The target was an SMI1/KNR4 family protein from Streptococcus.

Target sequence: MSKKFNNRTFRKIEEIYSVYLPDEFKKVYGNMEELPENWYDWSDFSPQNVKVLSNYIQVIKENITEDIEYVDWSDNWGEAPSNLELTKGEILSCLMNSPTLLPIFGHRYIASCNTPISPVFSIVGSDIIYYSKSLTDYFHGITVSRETNLSNLPQIPFWSDIAQ

Starting minibinder sequence: MELSRRGRRILRQVRREFREERRELRFEARPELDRKEAEFFREYADGYTAQELFRMWFERRYEFRNAFLRPFRERMREAIRELRRRLLAA

In silico complex, binder last:
């Protein structure tokens, strides 16, 4: 049985969705014998699946936008604007310019950016959590512990600034 | 109206404390949320694609998670609003 995920598949994903696949995505997907149950099938290029995955990519930022008042100004961004409406506007701007997220399973995502390790975020509306330190850990069912210092985890622009 | 530099520092510190409290609440809720997710996928696995299941779960999970966190969010929002009001009056 040939592998579902090879370099041709990865290039096609990047072209169709206009995303960058980090090395850990390629490592995990390229080495799996079969797609885990209920994981999104990034190798299914049918128009239906492309529409579904494209929509899920888009909806992440839309859901946060609806809850923008619950997104806290990060200590990493310097001094917050003095005005509440200016603060929301700046956060929305940062969100719109942030790395695209790639859905893995359910509401778990990794960033579409060039990083050595891809932390897995859990995102529901404006509720953003470090779920696993890496996609490899996630594949093996390993999650971030209560005692973990979040500043020691791999950092993704914007997303790591607001993750809990 | 604008907060002083000292007022902004105080507000940032209190927000940080609320973020830490929210993180603890999430760790308390995580096992039940994960159980509900597994239960949902087990119940509906037959007859639906993975994408259909995630869309269906996405809608339910949003409601479930928000119901758990809503009292905290409302308390935090009111506390921050009141603190800001007091800092502006000082």
């Amino acid at each position: 049985m040939s592998k579902k995920f090879n370099n041709r598949t990865f290039r096609k994903i990047e072209e169709i969705y206009s995303v960058y696949l980090p090395d850990e995505f390629k490592k995990v997907y390229g080495n799996m014998e079969e797609l885990p149950e209920n994981w999104y099938d990034w190798s299914d290029f049918s128009p239906q699946n492309v529409k579904v995955l494209s929509n899920y990519i888009q909806v992440i930022k839309e859901n946060i936008t609806e809850d923008i008042e619950y997104v806290d100004w990060s200590d990493n961004w310097g001094e917050a604007p003095s005005n509440l409406e200016l603060t929301k506007g700046e956060i929305l701007s940062c969100l719109m310019n942030s790395p695209t997220l790639l859905p893995i399973f359910g509401h778990r995502y990794i960033a579409s950016c060039n990083t050595p390790i891809s932390p897995v975020f859990s995102i529901v509306g404006s509720d953003i959590i470090y779920y696993s330190k890496s996609l490899t850990d996630y594949f093996h069912g390993i999650t971030v512990s209560r005692e973990t210092n979040l500043s020691n985890l791999p950092q993704i622009p914007f997303w790591s600034d607001i993750a809990q | 109206m604008e907060l002083s530099r000292r007022g902004r520092r105080i507000l940032r510190q209190v927000r940080r404390e609320f973020r830490e409290e929210r993180r603890e609440l999430r760790f308390e809720a995580r096992p039940e949320l994960d159980r509900k997710e597994a239960e949902f996928f087990r119940e509906y696995a037959d007859g639906y694609t993975a994408q259909e299941l995630f869309r269906m779960w996405f809608e339910r999970r949003y409601e479930f998670r928000n119901a758990f966190l809503r009292p905290f969010r409302e308390r935090m929002r009111e506390a921050i609003r009141e603190l800001r009001r007091r800092l502006l009056a000082a």

The structures and effects described here were all predicted by computation, and none was tested in the laboratory.

## Mutant 1: F27N

F27N, in the binder's first helix, was predicted to diminish binding. Phe27 had rested against the target's Val144, Ser145 and Arg146, a loop that probably suited a broad, nonpolar ring better than a small amide. The mutant could not be placed reliably on the target, so its contacts were uncertain. The starting sequence remained the working design.

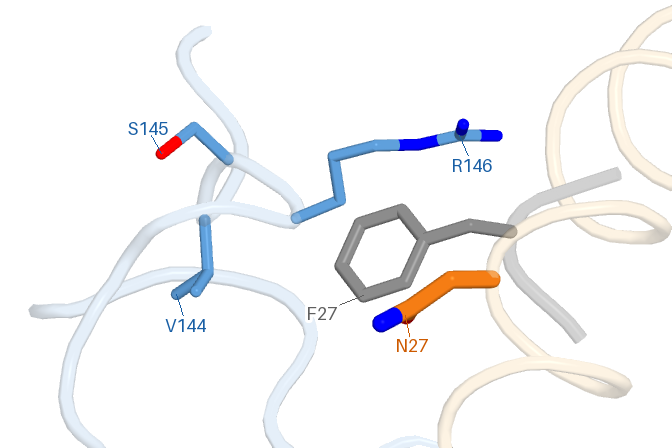
F27N beside target Val144, Ser145 and Arg146, with the old side chain in gray, the new one in orange and target residues in blue. Only one of the repeated predictions is pictured each time, with dashes for its possible hydrogen bonds; the text follows the consensus of the predictions, so the two can differ.

## Mutant 2: L69V

In the second helix, L69V was computed to be neutral and was not kept. Leucine and valine each only grazed the target's Asp127, so shortening this side chain apparently gave up little.

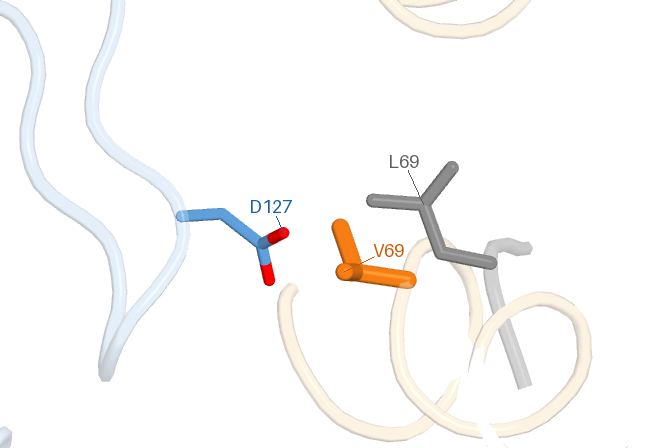
L69V near target Asp127.

## Mutant 3: R61V

R61V, also in the second helix, was predicted to boost binding greatly. Arg61 had lain against target His107 and Val124, and valine kept the Val124 contact. A compact hydrophobic group may have suited that neighbor better than a long, charged side chain with no salt bridge to repay its burial. This mutant became the working design.

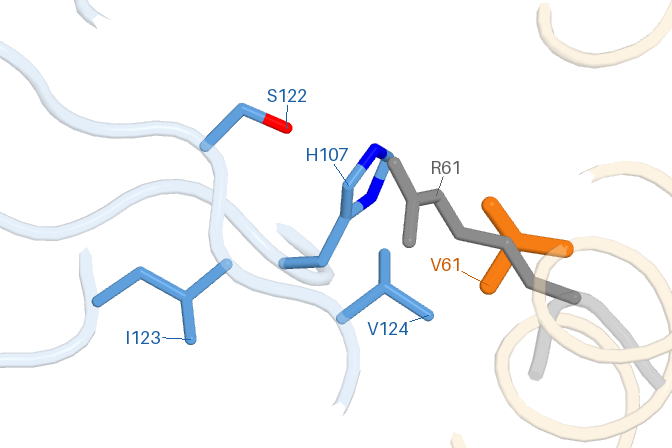
R61V with target His107, Ser122, Ile123 and Val124.

## Mutant 4: F27Q

Back in the first helix, F27Q was computed to be strongly unfavorable and was dropped. Glutamine still met target Arg146 but lost Val144 and Ser145, and the binder's Glu24 lost its salt bridge to Arg146. Two amides had now fared worse than phenylalanine, suggesting that this loop preferred a large nonpolar partner.

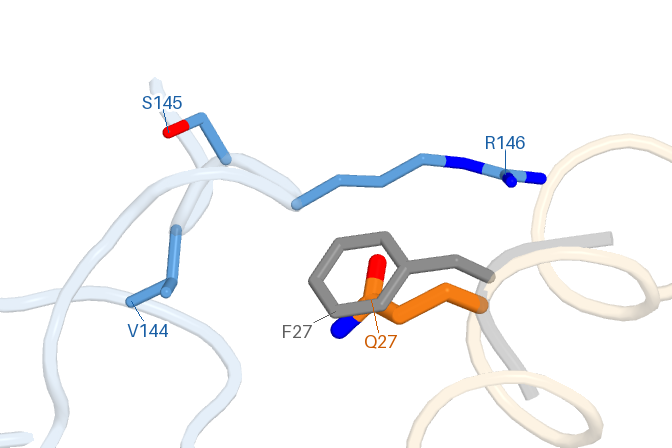
F27Q beside target Val144, Ser145 and Arg146.

## Mutant 5: R23Y

The first-helix substitution R23Y was predicted to diminish binding and was set aside. Arg23 had hydrogen-bonded to the backbone of target Arg146 and Thr148 while touching Leu150. Tyrosine leaned on Leu150 and Gln164 but made neither bond. Extra packing seemingly could not replace arginine's ability to donate several hydrogen bonds at once.

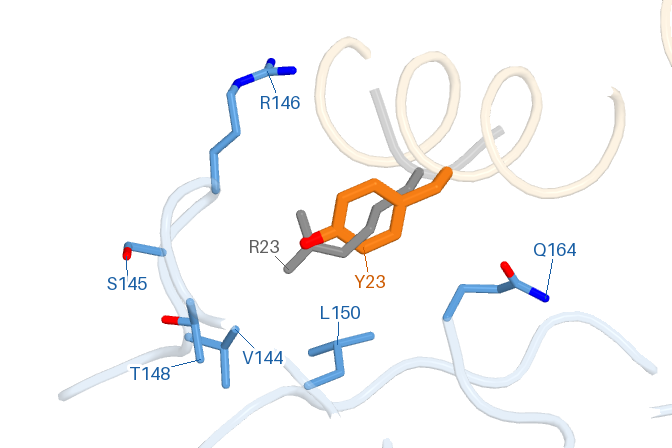
R23Y among target Arg146, Thr148, Leu150 and Gln164.

## Mutant 6: R19Y/E37R/F54Y

Spanning both helices, R19Y/E37R/F54Y was computed to be highly unfavorable. Binder position 19 traded a salt bridge to target Asp75 for packing against Asp72. Position 37 lost both its contact with target Phe105 and its salt bridge to Arg108. Where Phe54 had met target Asn38, Tyr40, Tyr56, Phe105 and Gly106, tyrosine retained only Asn38 and Phe105. Any of these losses could have mattered, and none of the substitutions was kept.

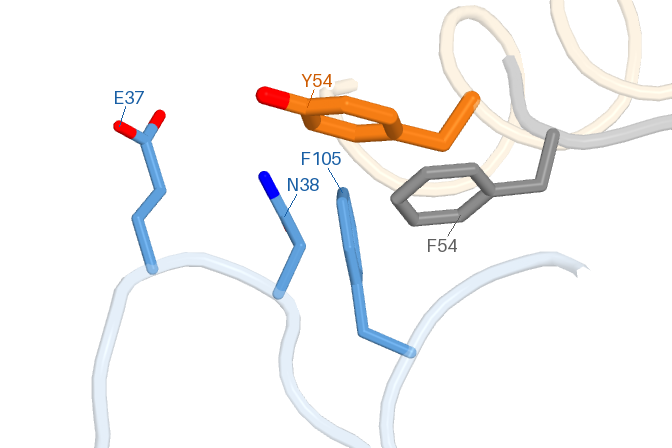
F54Y with target Glu37, Asn38 and Phe105, the old binder overlaid on the new pose.

## Mutant 7: F41E/Y62A/R77A

F41E/Y62A/R77A was predicted to diminish binding sharply and was discarded. In the first helix, Phe41 had covered target Asn38 and Phe105, whereas glutamate scarcely reached Asn38. In the second, Ala62 kept target Val124 but lost Gly125, and Ala77 touched target Tyr70 without arginine's hydrogen bond. Removing two aromatic rings plausibly hurt, although the three effects could not be separated.

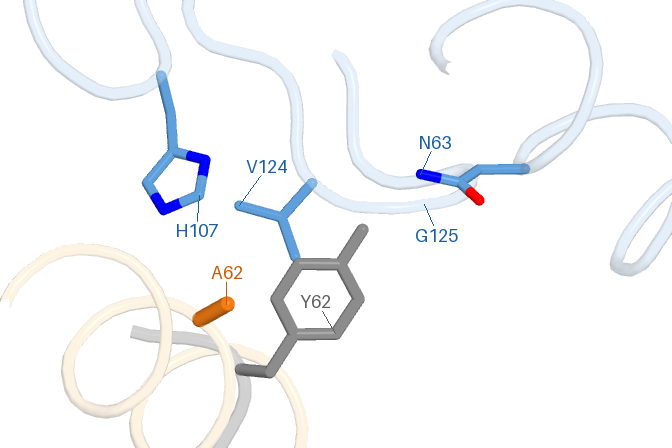
Y62A with target Asn63, His107, Val124 and Gly125.

## Mutant 8: F41Y/A50L/R55D

Together, F41Y/A50L/R55D were computed to be favorable. Tyr41 preserved the ring's contacts with target Asn38 and Phe105. In the second helix, Leu50 reached target Asn38 and Tyr40, where alanine had made no lasting contact. Asp55 hydrogen-bonded to target Tyr56, which arginine had only brushed. The added packing and the new bond may both have helped, but neither was isolated. All three substitutions joined R61V in the working design.

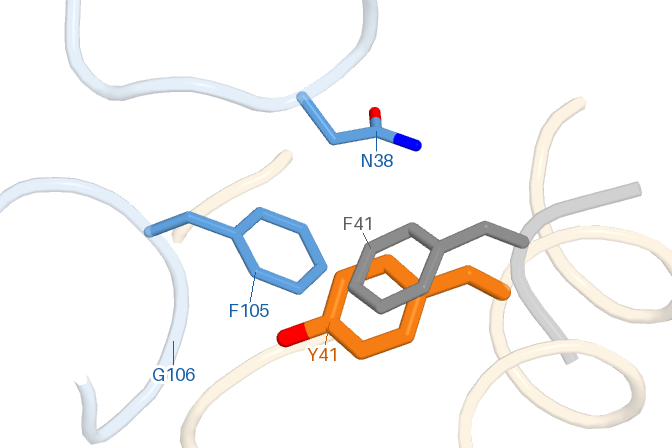
F41Y beside target Asn38, Phe105 and Gly106.

## Mutant 9: E37R

On its own, E37R was predicted to diminish binding severely and was rejected. The first helix's Glu37 had touched target Phe105 and paired with Arg108. Arginine instead brought a positive charge close to Arg108, and the binder's Asp34 also lost its bonds to target Arg108 and Tyr131. Repulsion probably unsettled this whole polar cluster.

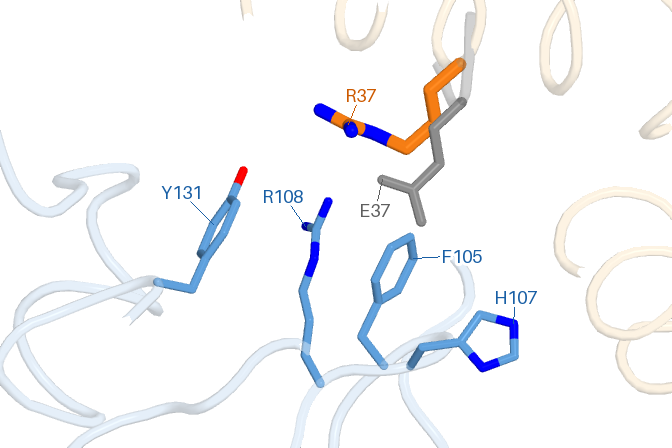
E37R with target Phe105, His107, Arg108 and Tyr131.

## Mutant 10: R22K

R22K, in the first helix, left predicted binding essentially unchanged. Like arginine, lysine formed a salt bridge with target Asp72 and lay against Gln164, so either positive side chain seemed to serve. The working design kept Arg22.

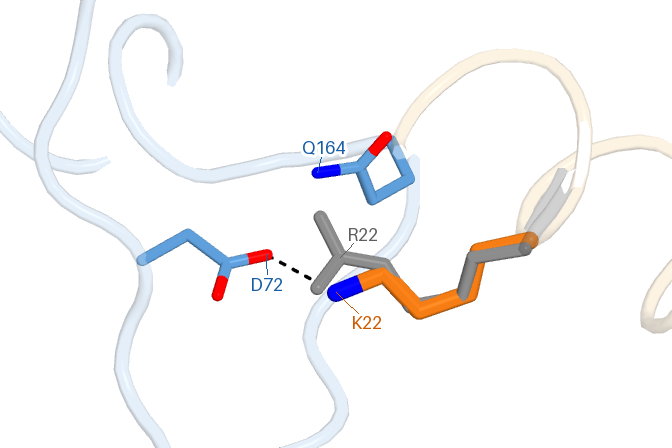
R22K near target Asp72 and Gln164.

## Mutant 11: E24R/Q51R/F58V

The combination E24R/Q51R/F58V was computed to be very unfavorable and went no further. Reversing the charge at position 24 in the first helix removed the salt bridge to target Arg146. In the second helix, Arg51 kept a backbone hydrogen bond with target Tyr56 but moved its packing from Val52 to Tyr56. Val58 hardly reached target Val124, which phenylalanine had covered. The lost charge pair and thinner packing were both plausible causes.

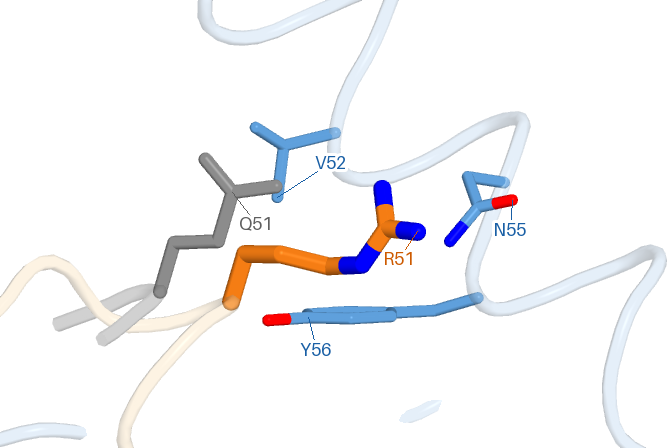
Q51R with target Val52, Asn55 and Tyr56.

## Mutant 12: Y62K

Little change in binding was predicted for Y62K, in the second helix. Tyr62 had hydrogen-bonded to target Asp67 and sat against Val124 and Gly125, while lysine merely skimmed Val124. The contacts did not explain why this cost so little. Tyrosine stayed in the working design.

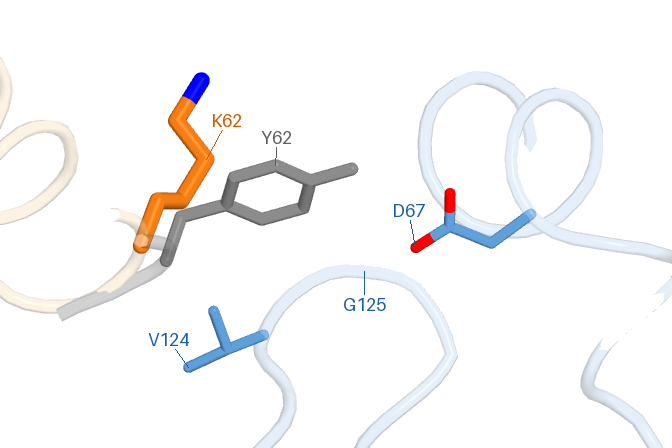
Y62K near target Asp67, Val124 and Gly125.

## Mutant 13: R65K

One turn along that helix, R65K was predicted to boost binding. Both side chains lay against target Val124 and Asp127 and formed a salt bridge with Asp127, so the contacts offered no clear reason for the gain. Perhaps the slimmer lysine fitted more easily. Lys65 was carried forward.

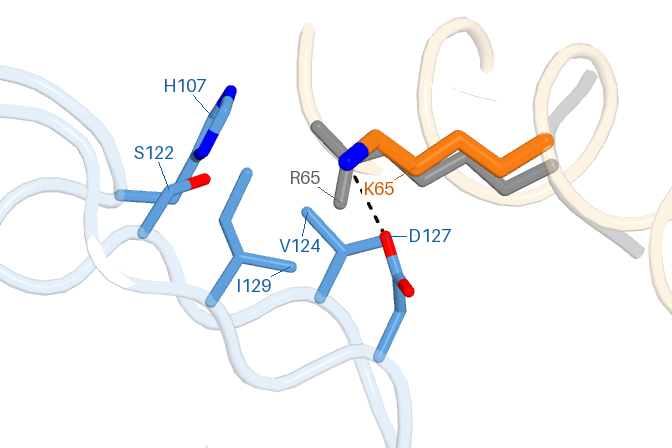
R65K among target His107, Ser122, Val124, Asp127 and Ile129.

## Mutant 14: R22K

Tried with Lys65 in place, R22K was again computed to be neutral. Lysine kept the salt bridge to target Asp72 and a hydrogen bond to Gln164, giving up its packing against the latter. The charge seemed to matter more than the exact shape, and Arg22 remained.

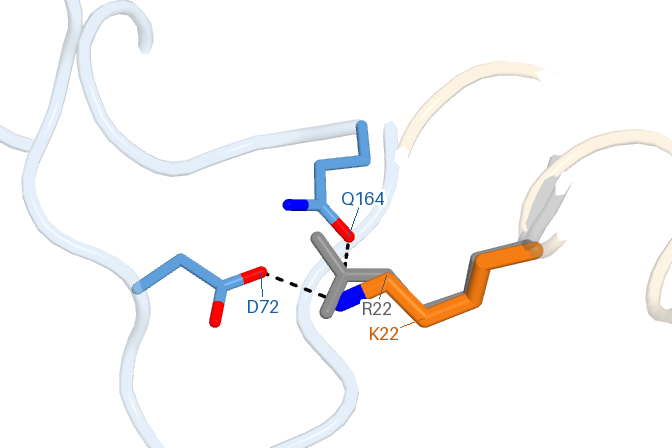
R22K beside target Asp72 and Gln164.

## Mutant 15: K65A

K65A was predicted to diminish binding greatly and was not adopted. Alanine still touched target Val124 but lost Asp127. The binder also shifted, separating its Arg22 from target Asp72 and its Leu50 from target Asn38 and Tyr40. A long, positive side chain at position 65, whether lysine or arginine, probably helped hold the binder in place.

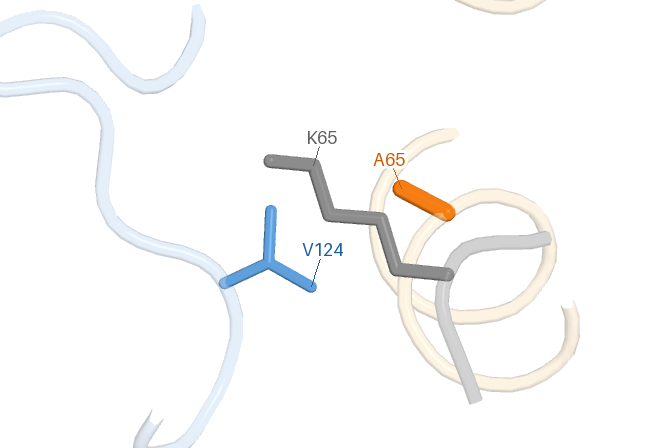
K65A near target Val124, the old binder overlaid on the new pose.

## Mutant 16: R19H

In the first helix, R19H was computed to be neither favorable nor unfavorable. Arg19 had paired with target Asp75 and touched Gln164, whereas histidine made only glancing contact with Asp72 and Gln164. That salt bridge appeared dispensable, perhaps because the binder's Arg16 could also pair with Asp75. The working design retained Arg19.

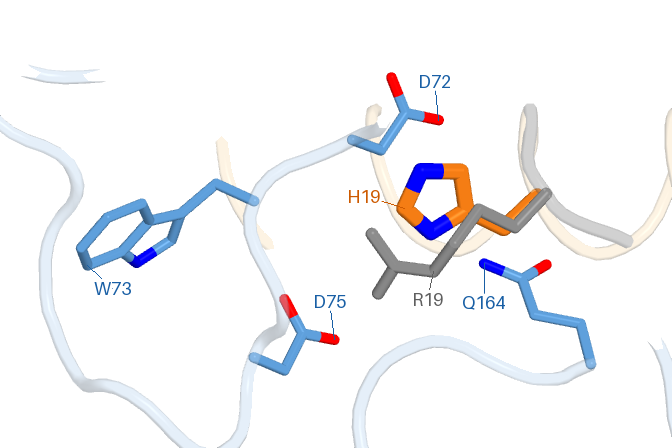
R19H with target Asp72, Trp73, Asp75 and Gln164.

## What the predictions favored

The best design carried F41Y/A50L/R55D/R61V/R65K. It was predicted to bind far better than the start, with a confidently modelled interface.

Final sequence: MELSRRGRRILRQVRREFREERRELRFEARPELDRKEAEFYREYADGYTLQELFDMWFERVYEFKNAFLRPFRERMREAIRELRRRLLAA

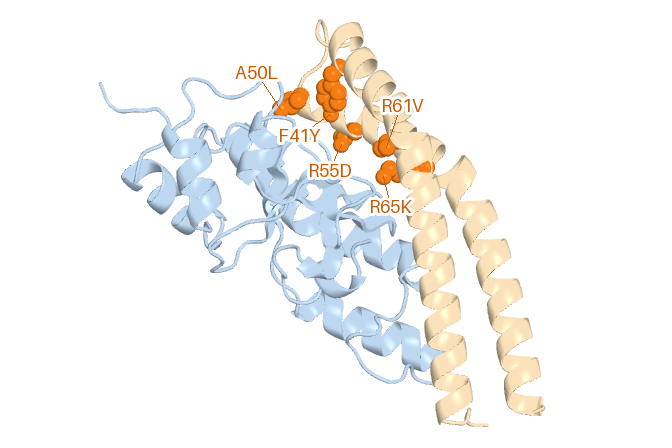
The final complex, with the target in pale blue, the binder in pale orange and the side chains of F41Y/A50L/R55D/R61V/R65K as orange spheres.

Along the binder's first helix, the predictions favored a large nonpolar ring at position 27 against the target's Val144 to Arg146 loop, an arginine at 23 bonding to that loop's backbone, and an acid at 37 facing target Arg108. Along the second, they favored a compact hydrophobic residue at 61 against target Val124 and a positive residue at 65, preferably lysine, paired with target Asp127. The binder's Tyr41, Leu50 and Asp55 were favored as a group, engaging target Asn38, Tyr40, Tyr56 and Phe105.

Binder positions 19, 22, 62 and 69 tolerated the single substitutions tried. The case for keeping Glu24, Phe54 and Phe58 was less direct, since they changed only in combinations. The clearest things to avoid, by these predictions, were an amide at 27, tyrosine at 23, a positive charge at 37 and trimming position 65 to alanine.